# Interface changes in an antibody Fv against toxin HicA

Target, toxin HicA: MGKREKLLKKILSGQSDYSISFSDLTNLLIFLGFKRRLKGSHNIFTKDGIIERINLQAEGSMAKGYQIKQIRKILTTYKFIINDDNE

Starting Fv, with VH and VL each numbered sequentially: VH: QVQLVQSGAEVKKPGSSVKVSCKASGYTFFYYVMHWVRQAPGQGLEWMGEIDPQWGNIDYNQRFKGRVTITADESTSTAYMELSSLRSEDTAVYYCARGEPNHPFAGKIWGQGTLVTVSS VL: DIVMTQTPLSLSVTPGQPASISCRSSQSLEDIDGYTSLHWYLQKPGQSPQLLIYEVSNRASGVPDRFSGSGSGTDFTLKISRVEAEDVGVYYCMQDFDEEDTFGQGTKLEIK

Backbone model:
């Protein structure tokens, strides 16, 4: 299974919210079609059709648990699926 | 109706503090960045800081970081800006402003402004 | 700190004539993903500021099409194709590229 599909499953399952790297998370969001912009250390993600913005501040190599929980809520609400990530 | 309604004008003595409120209505407060901007009489706009209630991010203008505290109360949909150790040059109109989903840090909806006068 | 420099600081325009306001930043406002963090506001006399243009060239809702923005990197321009009496006020550019937002000094537009 692809790296991105594994990460999406980890996030959706809620099993490893404190063990996800920040760069892996931001790369997944870009792969899912979010547009990123930077504001200093803030990584701001938006996508047409999604009212919520994602605002992730880099403070180390790891994403914070609350960030993962909020991203899971958005991904679940808008039913995100990785269909072609099988390399 | 999206609205930002600020607390009333205040007159303060040097060395005291002021806390300006900004009550939001007509939208989900949690999901939007709130900015604070001030304007001294006859002068330009000066950004003071911002708070993102959903993601817990707060940024300050370094010129104010030691004197400004920005907070939000989600249960009342109200943002606050407190400025301490007031000086006469802090006399200004203080605005809150909210962005939009596609440009969250460019304030589109503005409060009516709160005049704070610091008399020496 | 990113410094925003506007020229001119004051502009007097005959109704129906074009106006142009320049804004220069002390560093590029374009991030690695191509987003350009430059916006324009108008503050009419006695009013709160209002957003005119976001991300260089996008008009905010309700803003007439006689307003247009352009530029890249460090040099940006706001144009009004035909100035009307209601356009009187102070125009500000603003950057949100880094964690500290900054405004230009403002350009006062008057009708003459």
């Amino acid at each position: 299974m692809g790296k991105r599909e594994k990460l999406l499953k980890k996030i959706l399952s809620g099993q490893s919210d404190y063990s996800i790297s920040f760069s892996d998370l931001t790369n997944l969001l870009i792969f899912l079609g979010f547009k990123r912009r930077l504001k200093g250390s803030h990584n701001i993600f938006t996508k047409d059709g999604i009212i919520e913005r994602i605002n992730l501040q880099a403070e180390g190599s790891m994403a914070k648990g609350y960030q993962i929980k909020q991203i899971r809520k958005i991904l679940t609400t808008y039913k995100f699926i990785i269909n072609d990530d099988n390399e | 109706q999206v609205q930002l309604v600020q607390s009333g004008a205040e007159v303060k003595k040097p060395g005291s503090s002021v806390k300006v409120s900004c009550k939001a209505s007509g939208y989900t407060f949690f999901y939007y960045v709130m900015h604070w901007v001030r304007q001294a009489p006859g002068q330009g706009l000066e950004w003071m800081g911002e708070i993102d209630p959903q993601w817990g991010n707060i940024d300050y203008n370094q010129r104010f970081k030691g004197r400004v505290t920005i907070t939000a109360d989600e249960s009342t949909s109200t943002a606050y800006m407190e400025l301490s150790s007031l000086r006469s040059e802090d006399t200004a109109v203080y605005y809150c402003a909210r962005g939009e989903p596609n440009h969250p840090f460019a304030g589109k909806i503005w409060g009516q402004g709160t005049l704070v006068t610091v008399s020496s | 700190d990113i410094v925003m420099t506007q020229t001119p600081l004051s502009l007097s325009v005959t109704p129906g004539q074009p106006a142009s306001i320049s804004c220069r930043s002390s560093q590029s406002l374009e991030d690695i993903d191509g987003y350009t963090s430059l916006h324009w506001y108008l503050q009419k006399p006695g009013q709160s500021p209002q957003l005119l243009i976001y991300e260089v060239s996008n008009r905010a809702s309700g803003v007439p099409d006689r307003f247009s923005g352009s530029g890249s990197g460090t040099d940006f321009t706001l144009k009004i194709s035909r100035v009307e009496a209601e356009d009187v006020g102070v125009y500000y550019c603003m950057q949100d590229f880094d964690e500290e937002d900054t405004f230009g000094q403002g350009t006062k537009l008057e009708i003459k």

All structures and outcomes described here were predicted computationally, and none was tested in an experiment.

## VH P104→W + VL D98→Q

In the starting design, the initial baseline, VH P104 lay against target R37 and I44, and VL D98 hydrogen-bonded through its backbone to target K39. The candidate was predicted to be neutral and was not retained. Tryptophan reached target K39, I44, R53 and N55, and glutamine kept the backbone bond. Loss of the bond between VL F97 and target G40 may have offset any gain.

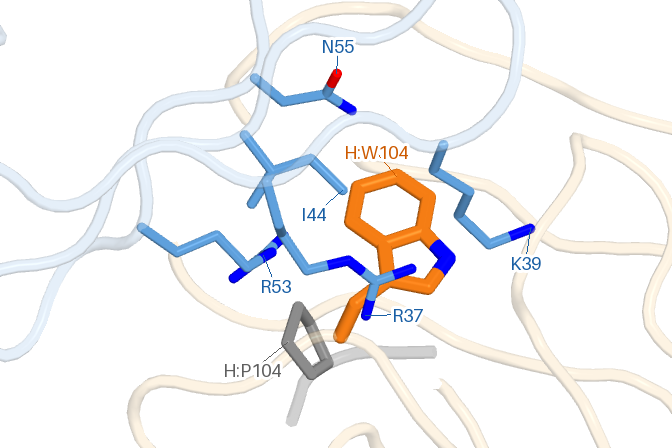
VH P104→W, with the old side chain in gray, the new in orange, and target R37, K39, I44, R53 and N55 in blue. Each close-up shows one of several predicted models, with close polar atoms joined by dashes; the text follows the consensus of the predictions, so the two can differ.

## VH N57→S + VL D101→S

VH N57 hydrogen-bonded to target H42 and N55, while VL D101 formed a salt bridge with target K39. This pair was predicted to be advantageous and became the baseline. The serines bonded to target N55 and K39, respectively, and packing appeared elsewhere against target K35, L38 and K39. Smaller side chains may have allowed a closer fit, although neither change was tried alone.

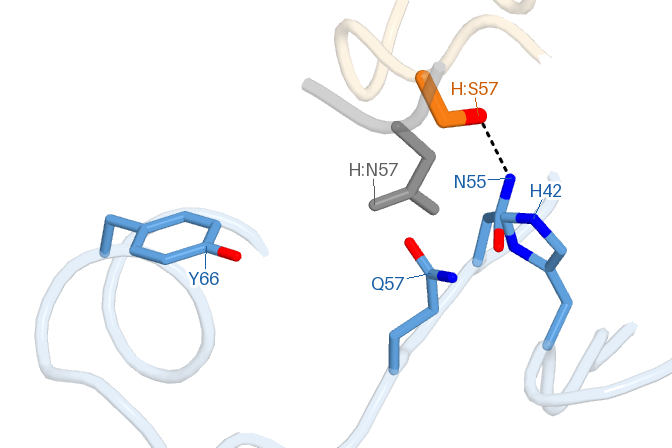
VH N57→S beside target H42 and N55.

## VH D59→M + VL D33→W

VH D59 hydrogen-bonded to target H42, and VL D33 was salt-bridged to target R36. Replacing both was expected neither to help nor to hurt, so the baseline stood. Methionine contacted target K39 and H42, and tryptophan covered target R36 through L38. The added packing plausibly just compensated for the lost polar bonds.

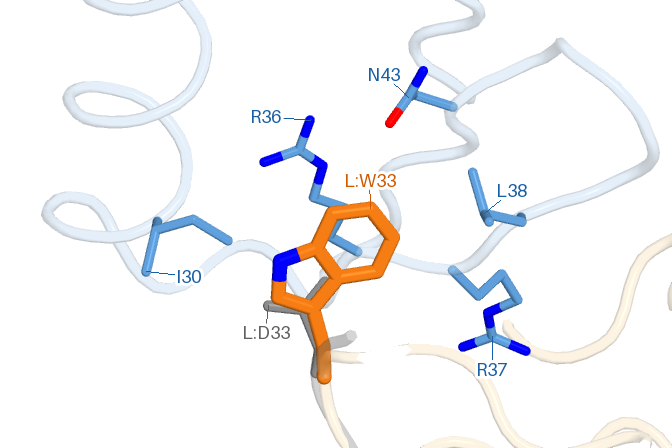
VL D33→W near target R36, R37 and L38.

## VH D52→N + VL D31→I

VH D52 formed a salt bridge with target R53 and a hydrogen bond with target N55, while VL D31 bonded to the backbone of target L38. The candidate was predicted to be severely damaging and was dropped. No reliable complex was obtained. Removal of the charge facing the arginine, the hydrogen-bonding side chain in VL, or both could have been responsible.

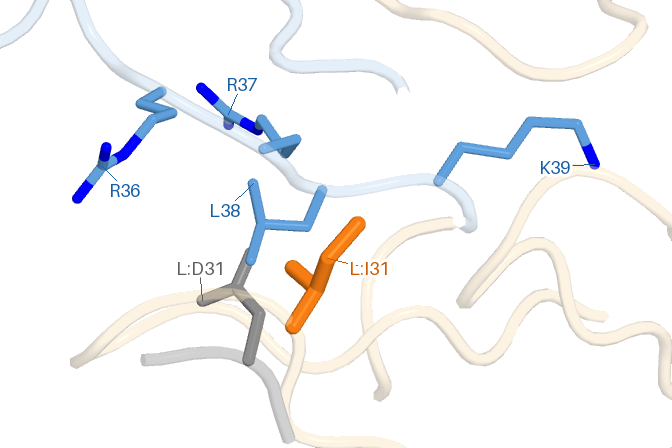
VL D31→I, overlaid on the baseline pose, near target R36 through K39.

## VH Y31→K + VH W55→Y

VH Y31 rested on target I51 and E52, and VH W55 spanned target I54, N55, L56 and Q70. These changes were expected to hurt greatly and were rejected. Lysine gained a salt bridge to target E52, but tyrosine missed target L56, and VH S57 lost its bond to target N55. The smaller ring may have filled this partly hydrophobic patch less well.

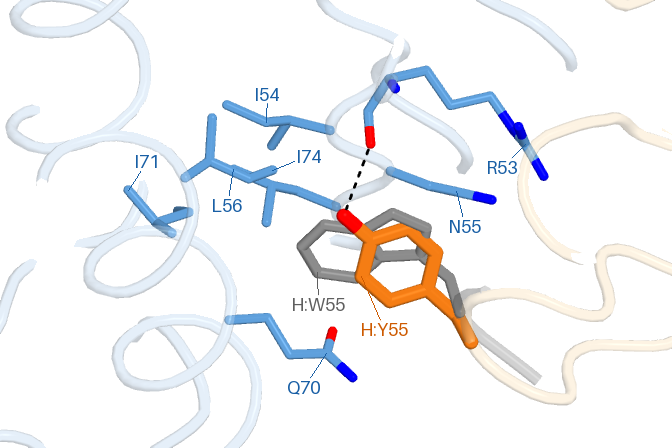
VH W55→Y against target I54, N55, L56 and Q70.

## VH Q54→L + VL D96→S

VH Q54 only grazed target E52, R53, Q70 and I74, whereas VL D96 formed a salt bridge with target K39. The combination was expected to help and was adopted as the baseline. Leucine packed against target E52 and bonded through its backbone to target Q70, while serine made little contact. The lost bridge was perhaps affordable because the target lysine had other partners, including VH E50.

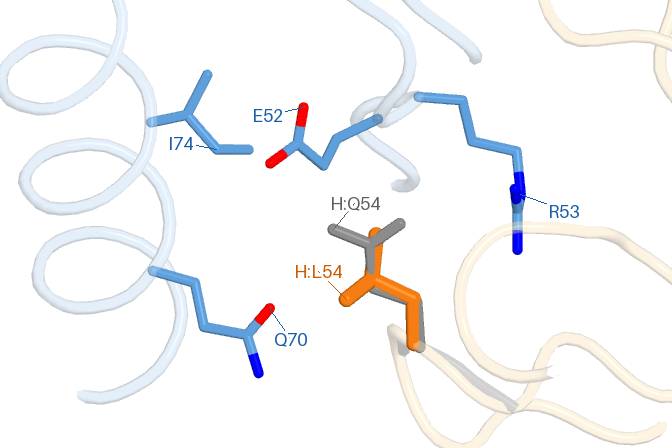
VH Q54→L among target E52, R53, Q70 and I74.

## VH F30→L + VL E99→S

VH F30 scarcely reached target R53, while VL E99 contacted target K39 through H42. Predicted to be tolerated without benefit, the candidate was set aside. Leucine remained peripheral, and serine kept only a backbone bond to target K39. The lost hydrogen bonds to target S41 and H42 therefore appeared dispensable.

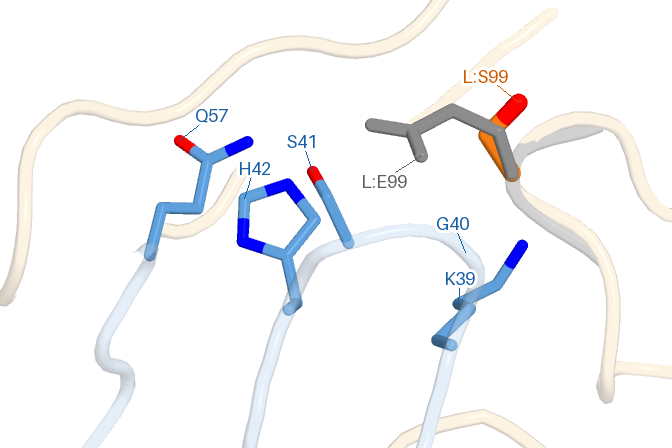
VL E99→S alongside target K39, G40, S41 and H42.

## VH Y31→D + VH Y32→V

Both tyrosines touched target I51, and VH Y31 also met target E52. Their replacement was predicted to make little difference, leaving the baseline unchanged. Valine lost its packing, but aspartate still contacted target I51 and kept the bond to target R53. That bond used the antibody backbone, which probably made it insensitive to the side chain.

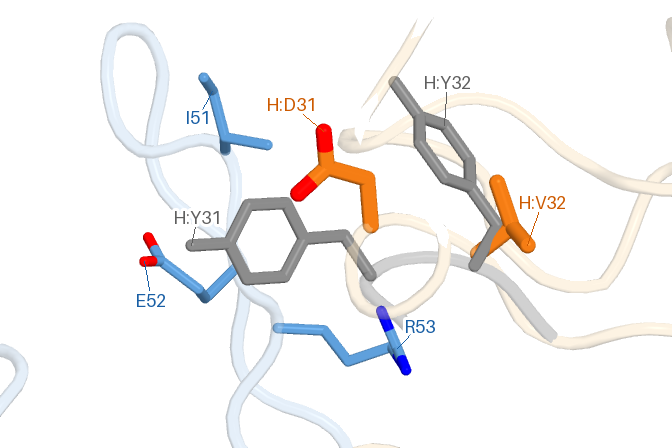
VH Y31→D + VH Y32→V beside target I51, E52 and R53.

## VH Y31→F + VH P104→L

VH Y31 lay on target I51 and E52, and VH P104 now touched target R53. The pair was predicted to be tolerated but offered no gain and was not kept. Phenylalanine reproduced the tyrosine contacts, suggesting that the hydroxyl was unnecessary. Leucine met target K39 and I44 while VH F105 lost contact with that lysine, apparently redistributing the packing.

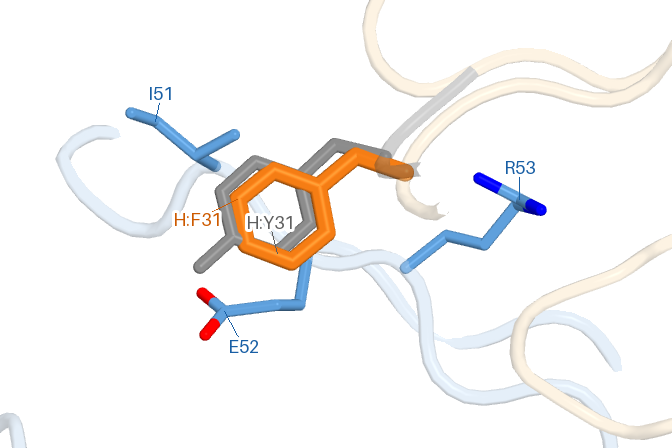
VH Y31→F next to target I51, E52 and R53.

## VH D52→Q + VL D31→F

VH D52 engaged target R53 and N55, and VL D31 bonded to the backbone of target L38. Exchanging these aspartates was expected to hurt substantially, and the baseline was retained. The Fv could not be placed with confidence. Glutamine is longer and uncharged, and the phenylalanine ring cannot replace a carboxylate's hydrogen bond, so either could have disrupted the fit.

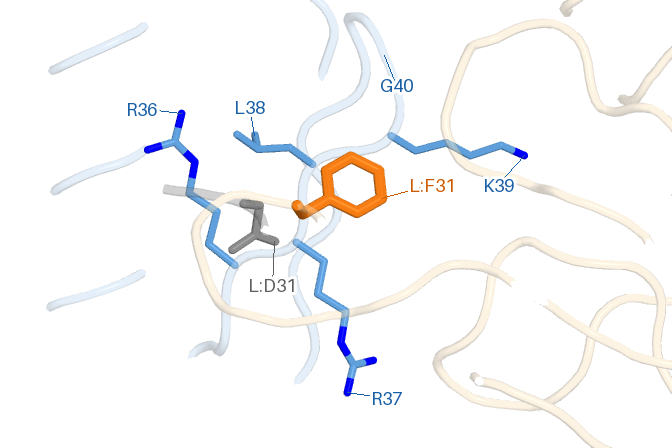
VL D31→F with target R36 through G40.

## VH V33→W + VL S101→Q

VH V33 sat against target R53, and VL S101 hydrogen-bonded to target K39. The predicted effect was negligible, and neither change was carried forward. Tryptophan additionally reached target I44, while glutamine touched target K39 without the hydrogen bond. Neighboring residues lost packing against target I51 and R53, possibly canceling the benefit of extra bulk.

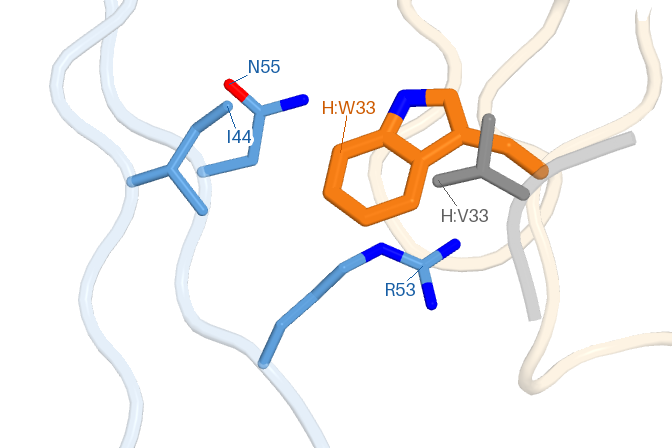
VH V33→W near target I44, R53 and N55.

## VL D33→N + VL F97→H

VL D33 formed a salt bridge with target R36, and VL F97 shared a backbone-to-backbone hydrogen bond with target G40. This candidate was predicted to be neutral and did not replace the baseline. Asparagine still rested on the arginine, and histidine preserved the backbone bond. As with the earlier tryptophan at VL 33, the salt bridge seemed nonessential.

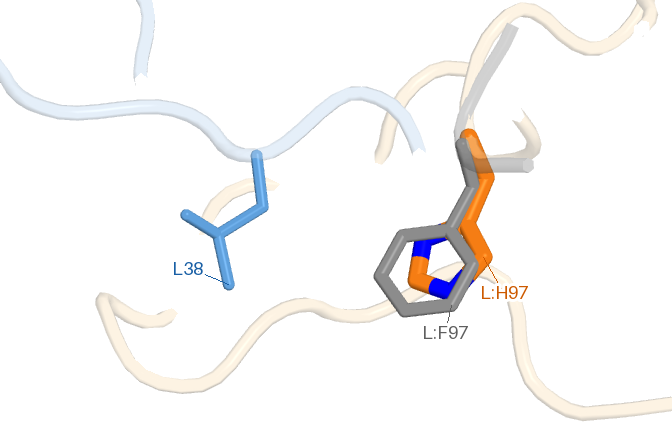
VL F97→H beside target L38.

## VH F30→I + VH P101→Q

VH F30 made only glancing contact with target R53, and VH P101 lay against target I51. Together the changes were predicted to be advantageous, giving a new baseline. Isoleucine stayed marginal, whereas glutamine kept the packing and added a hydrogen bond to the backbone of target I50. That bond was a plausible source of the gain, although the two changes were not separated.

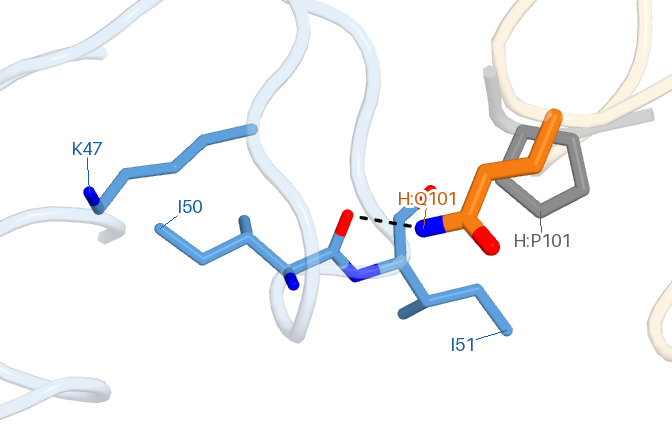
VH P101→Q near target K47, I50 and I51.

## VL E55→K + VL F97→L

VL E55 was salt-bridged to target R37, and the VL F97 backbone bonded to target G40. The pair was expected to hurt and was discarded. Leucine kept the backbone bond, but lysine put a positive charge beside the arginine, and VL Y35 lost contact with target K35. Replacing attraction with repulsion was the likeliest cause.

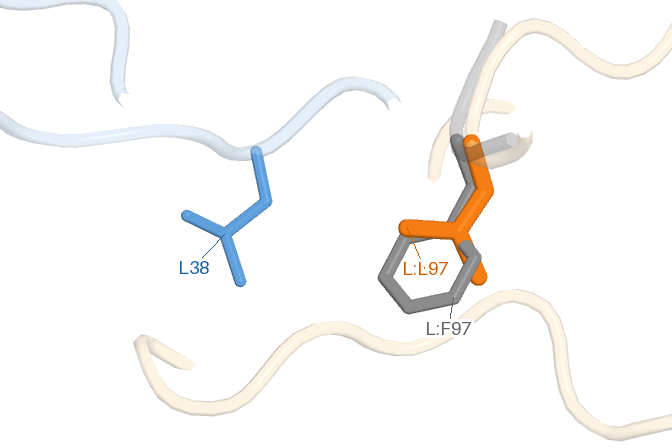
VL F97→L next to target L38.

## VH Q101→M + VL E100→W

VH Q101 bonded to the target I50 backbone and touched target I51, while VL E100 hardly contacted target K39. This candidate was predicted to be damaging, so the baseline stood. Methionine kept the packing but lost the bond, and tryptophan remained peripheral. VH P104 and VH F105 also lost contacts, suggesting that glutamine had helped position this loop, though an effect of tryptophan could not be excluded.

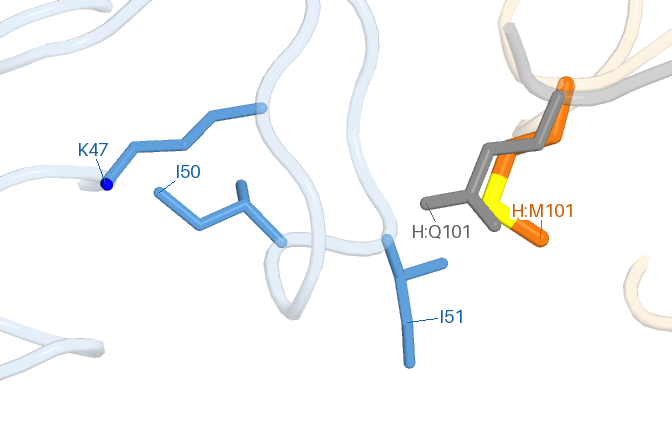
VH Q101→M beside target K47, I50 and I51.

## VH D52→W + VL D31→R

VH D52 paired with target R53 and N55, and VL D31 with target L38. The changes were predicted to be highly damaging and were not kept. No dependable binding geometry emerged. Both removed acids from a basic surface and added bulk, but because these positions always changed together, their individual importance remained unresolved.

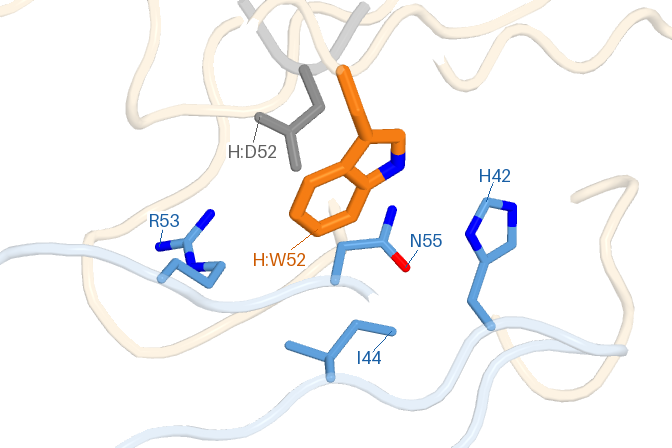
VH D52→W among target H42, I44, R53 and N55.

## VH V33→R + VH L54→R

VH V33 and VH L54 rested against target R53 and E52, respectively. The two arginines were expected to hurt severely and were rejected. The modeled complex was too uncertain to assign contacts. Crowding and charge repulsion near target R53 were possible causes, and the earlier tolerance of tryptophan at VH 33 argued against size alone at that position.

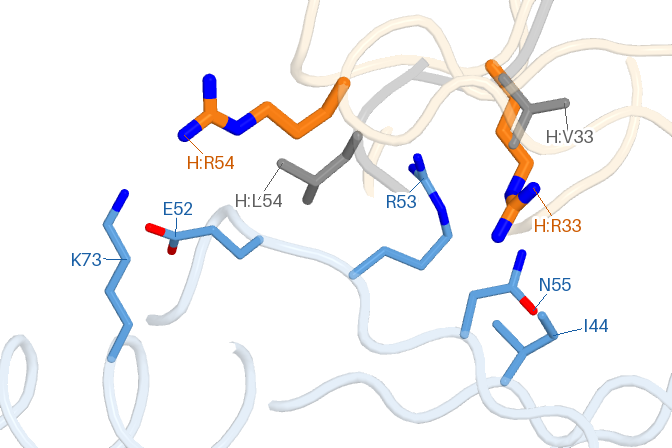
VH V33→R + VH L54→R, overlaid on the baseline pose, near target E52, R53 and K73.

## VH Y31→I + VH W55→Y

VH Y31 contacted target I51 and E52, and VH W55 covered target I54 through L56 and Q70. The combination was predicted to be damaging and was not adopted. Isoleucine lost target E52, and tyrosine again lost target L56 while keeping the bond to the target R53 backbone. Since VH 31 had accepted other replacements, losing tryptophan was the more probable cause.

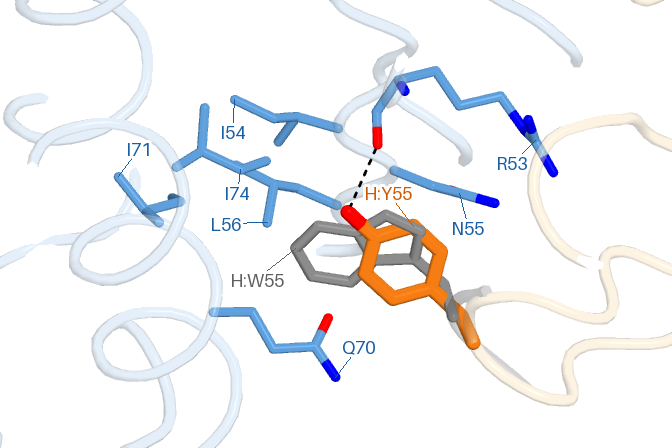
VH W55→Y with target R53 through L56 and Q70.

## Final design and interface preferences

The best design carried VH F30→I + VH Q54→L + VH N57→S + VH P101→Q + VL D96→S + VL D101→S. It was predicted to be far better than the start, with moderate confidence in its interface.

Final Fv: VH: QVQLVQSGAEVKKPGSSVKVSCKASGYTFIYYVMHWVRQAPGQGLEWMGEIDPLWGSIDYNQRFKGRVTITADESTSTAYMELSSLRSEDTAVYYCARGEQNHPFAGKIWGQGTLVTVSS VL: DIVMTQTPLSLSVTPGQPASISCRSSQSLEDIDGYTSLHWYLQKPGQSPQLLIYEVSNRASGVPDRFSGSGSGTDFTLKISRVEAEDVGVYYCMQSFDEESTFGQGTKLEIK

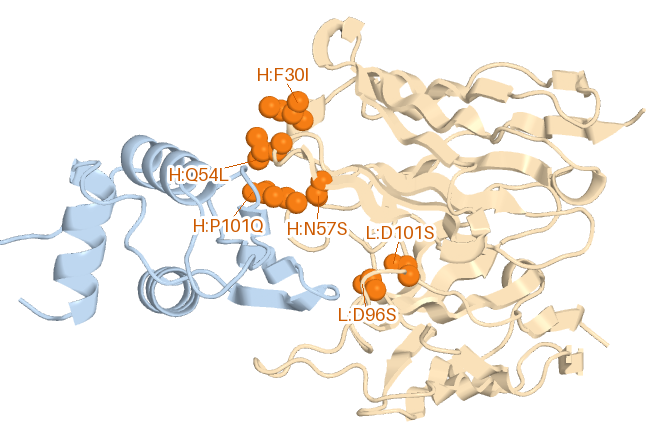
The final complex, with HicA in pale blue, the Fv in pale orange and side chains that differ from the start as orange spheres.

The predictions favored acidic side chains facing the target's basic residues: VH D52 at target R53, VH E50 at target K39 and VL E55 at target R37, with VL D31 bonding to the target L38 backbone. They also favored a large aromatic ring at VH 55, leucine at VH 54, small polar residues at VH 57, VL 96 and VL 101, and a side chain at VH 101 able to bond to the target I50 backbone. All of these preferences were inferred from paired changes and modeled contacts.

VH 31, VH 104, VL 33 and VL 99 appeared more permissive, and extra bulk there or nearby brought no evident gain. The predictions disfavored removing VH D52 and VL D31 together, shrinking VH W55 to tyrosine, and placing positive charge against target R37 or R53.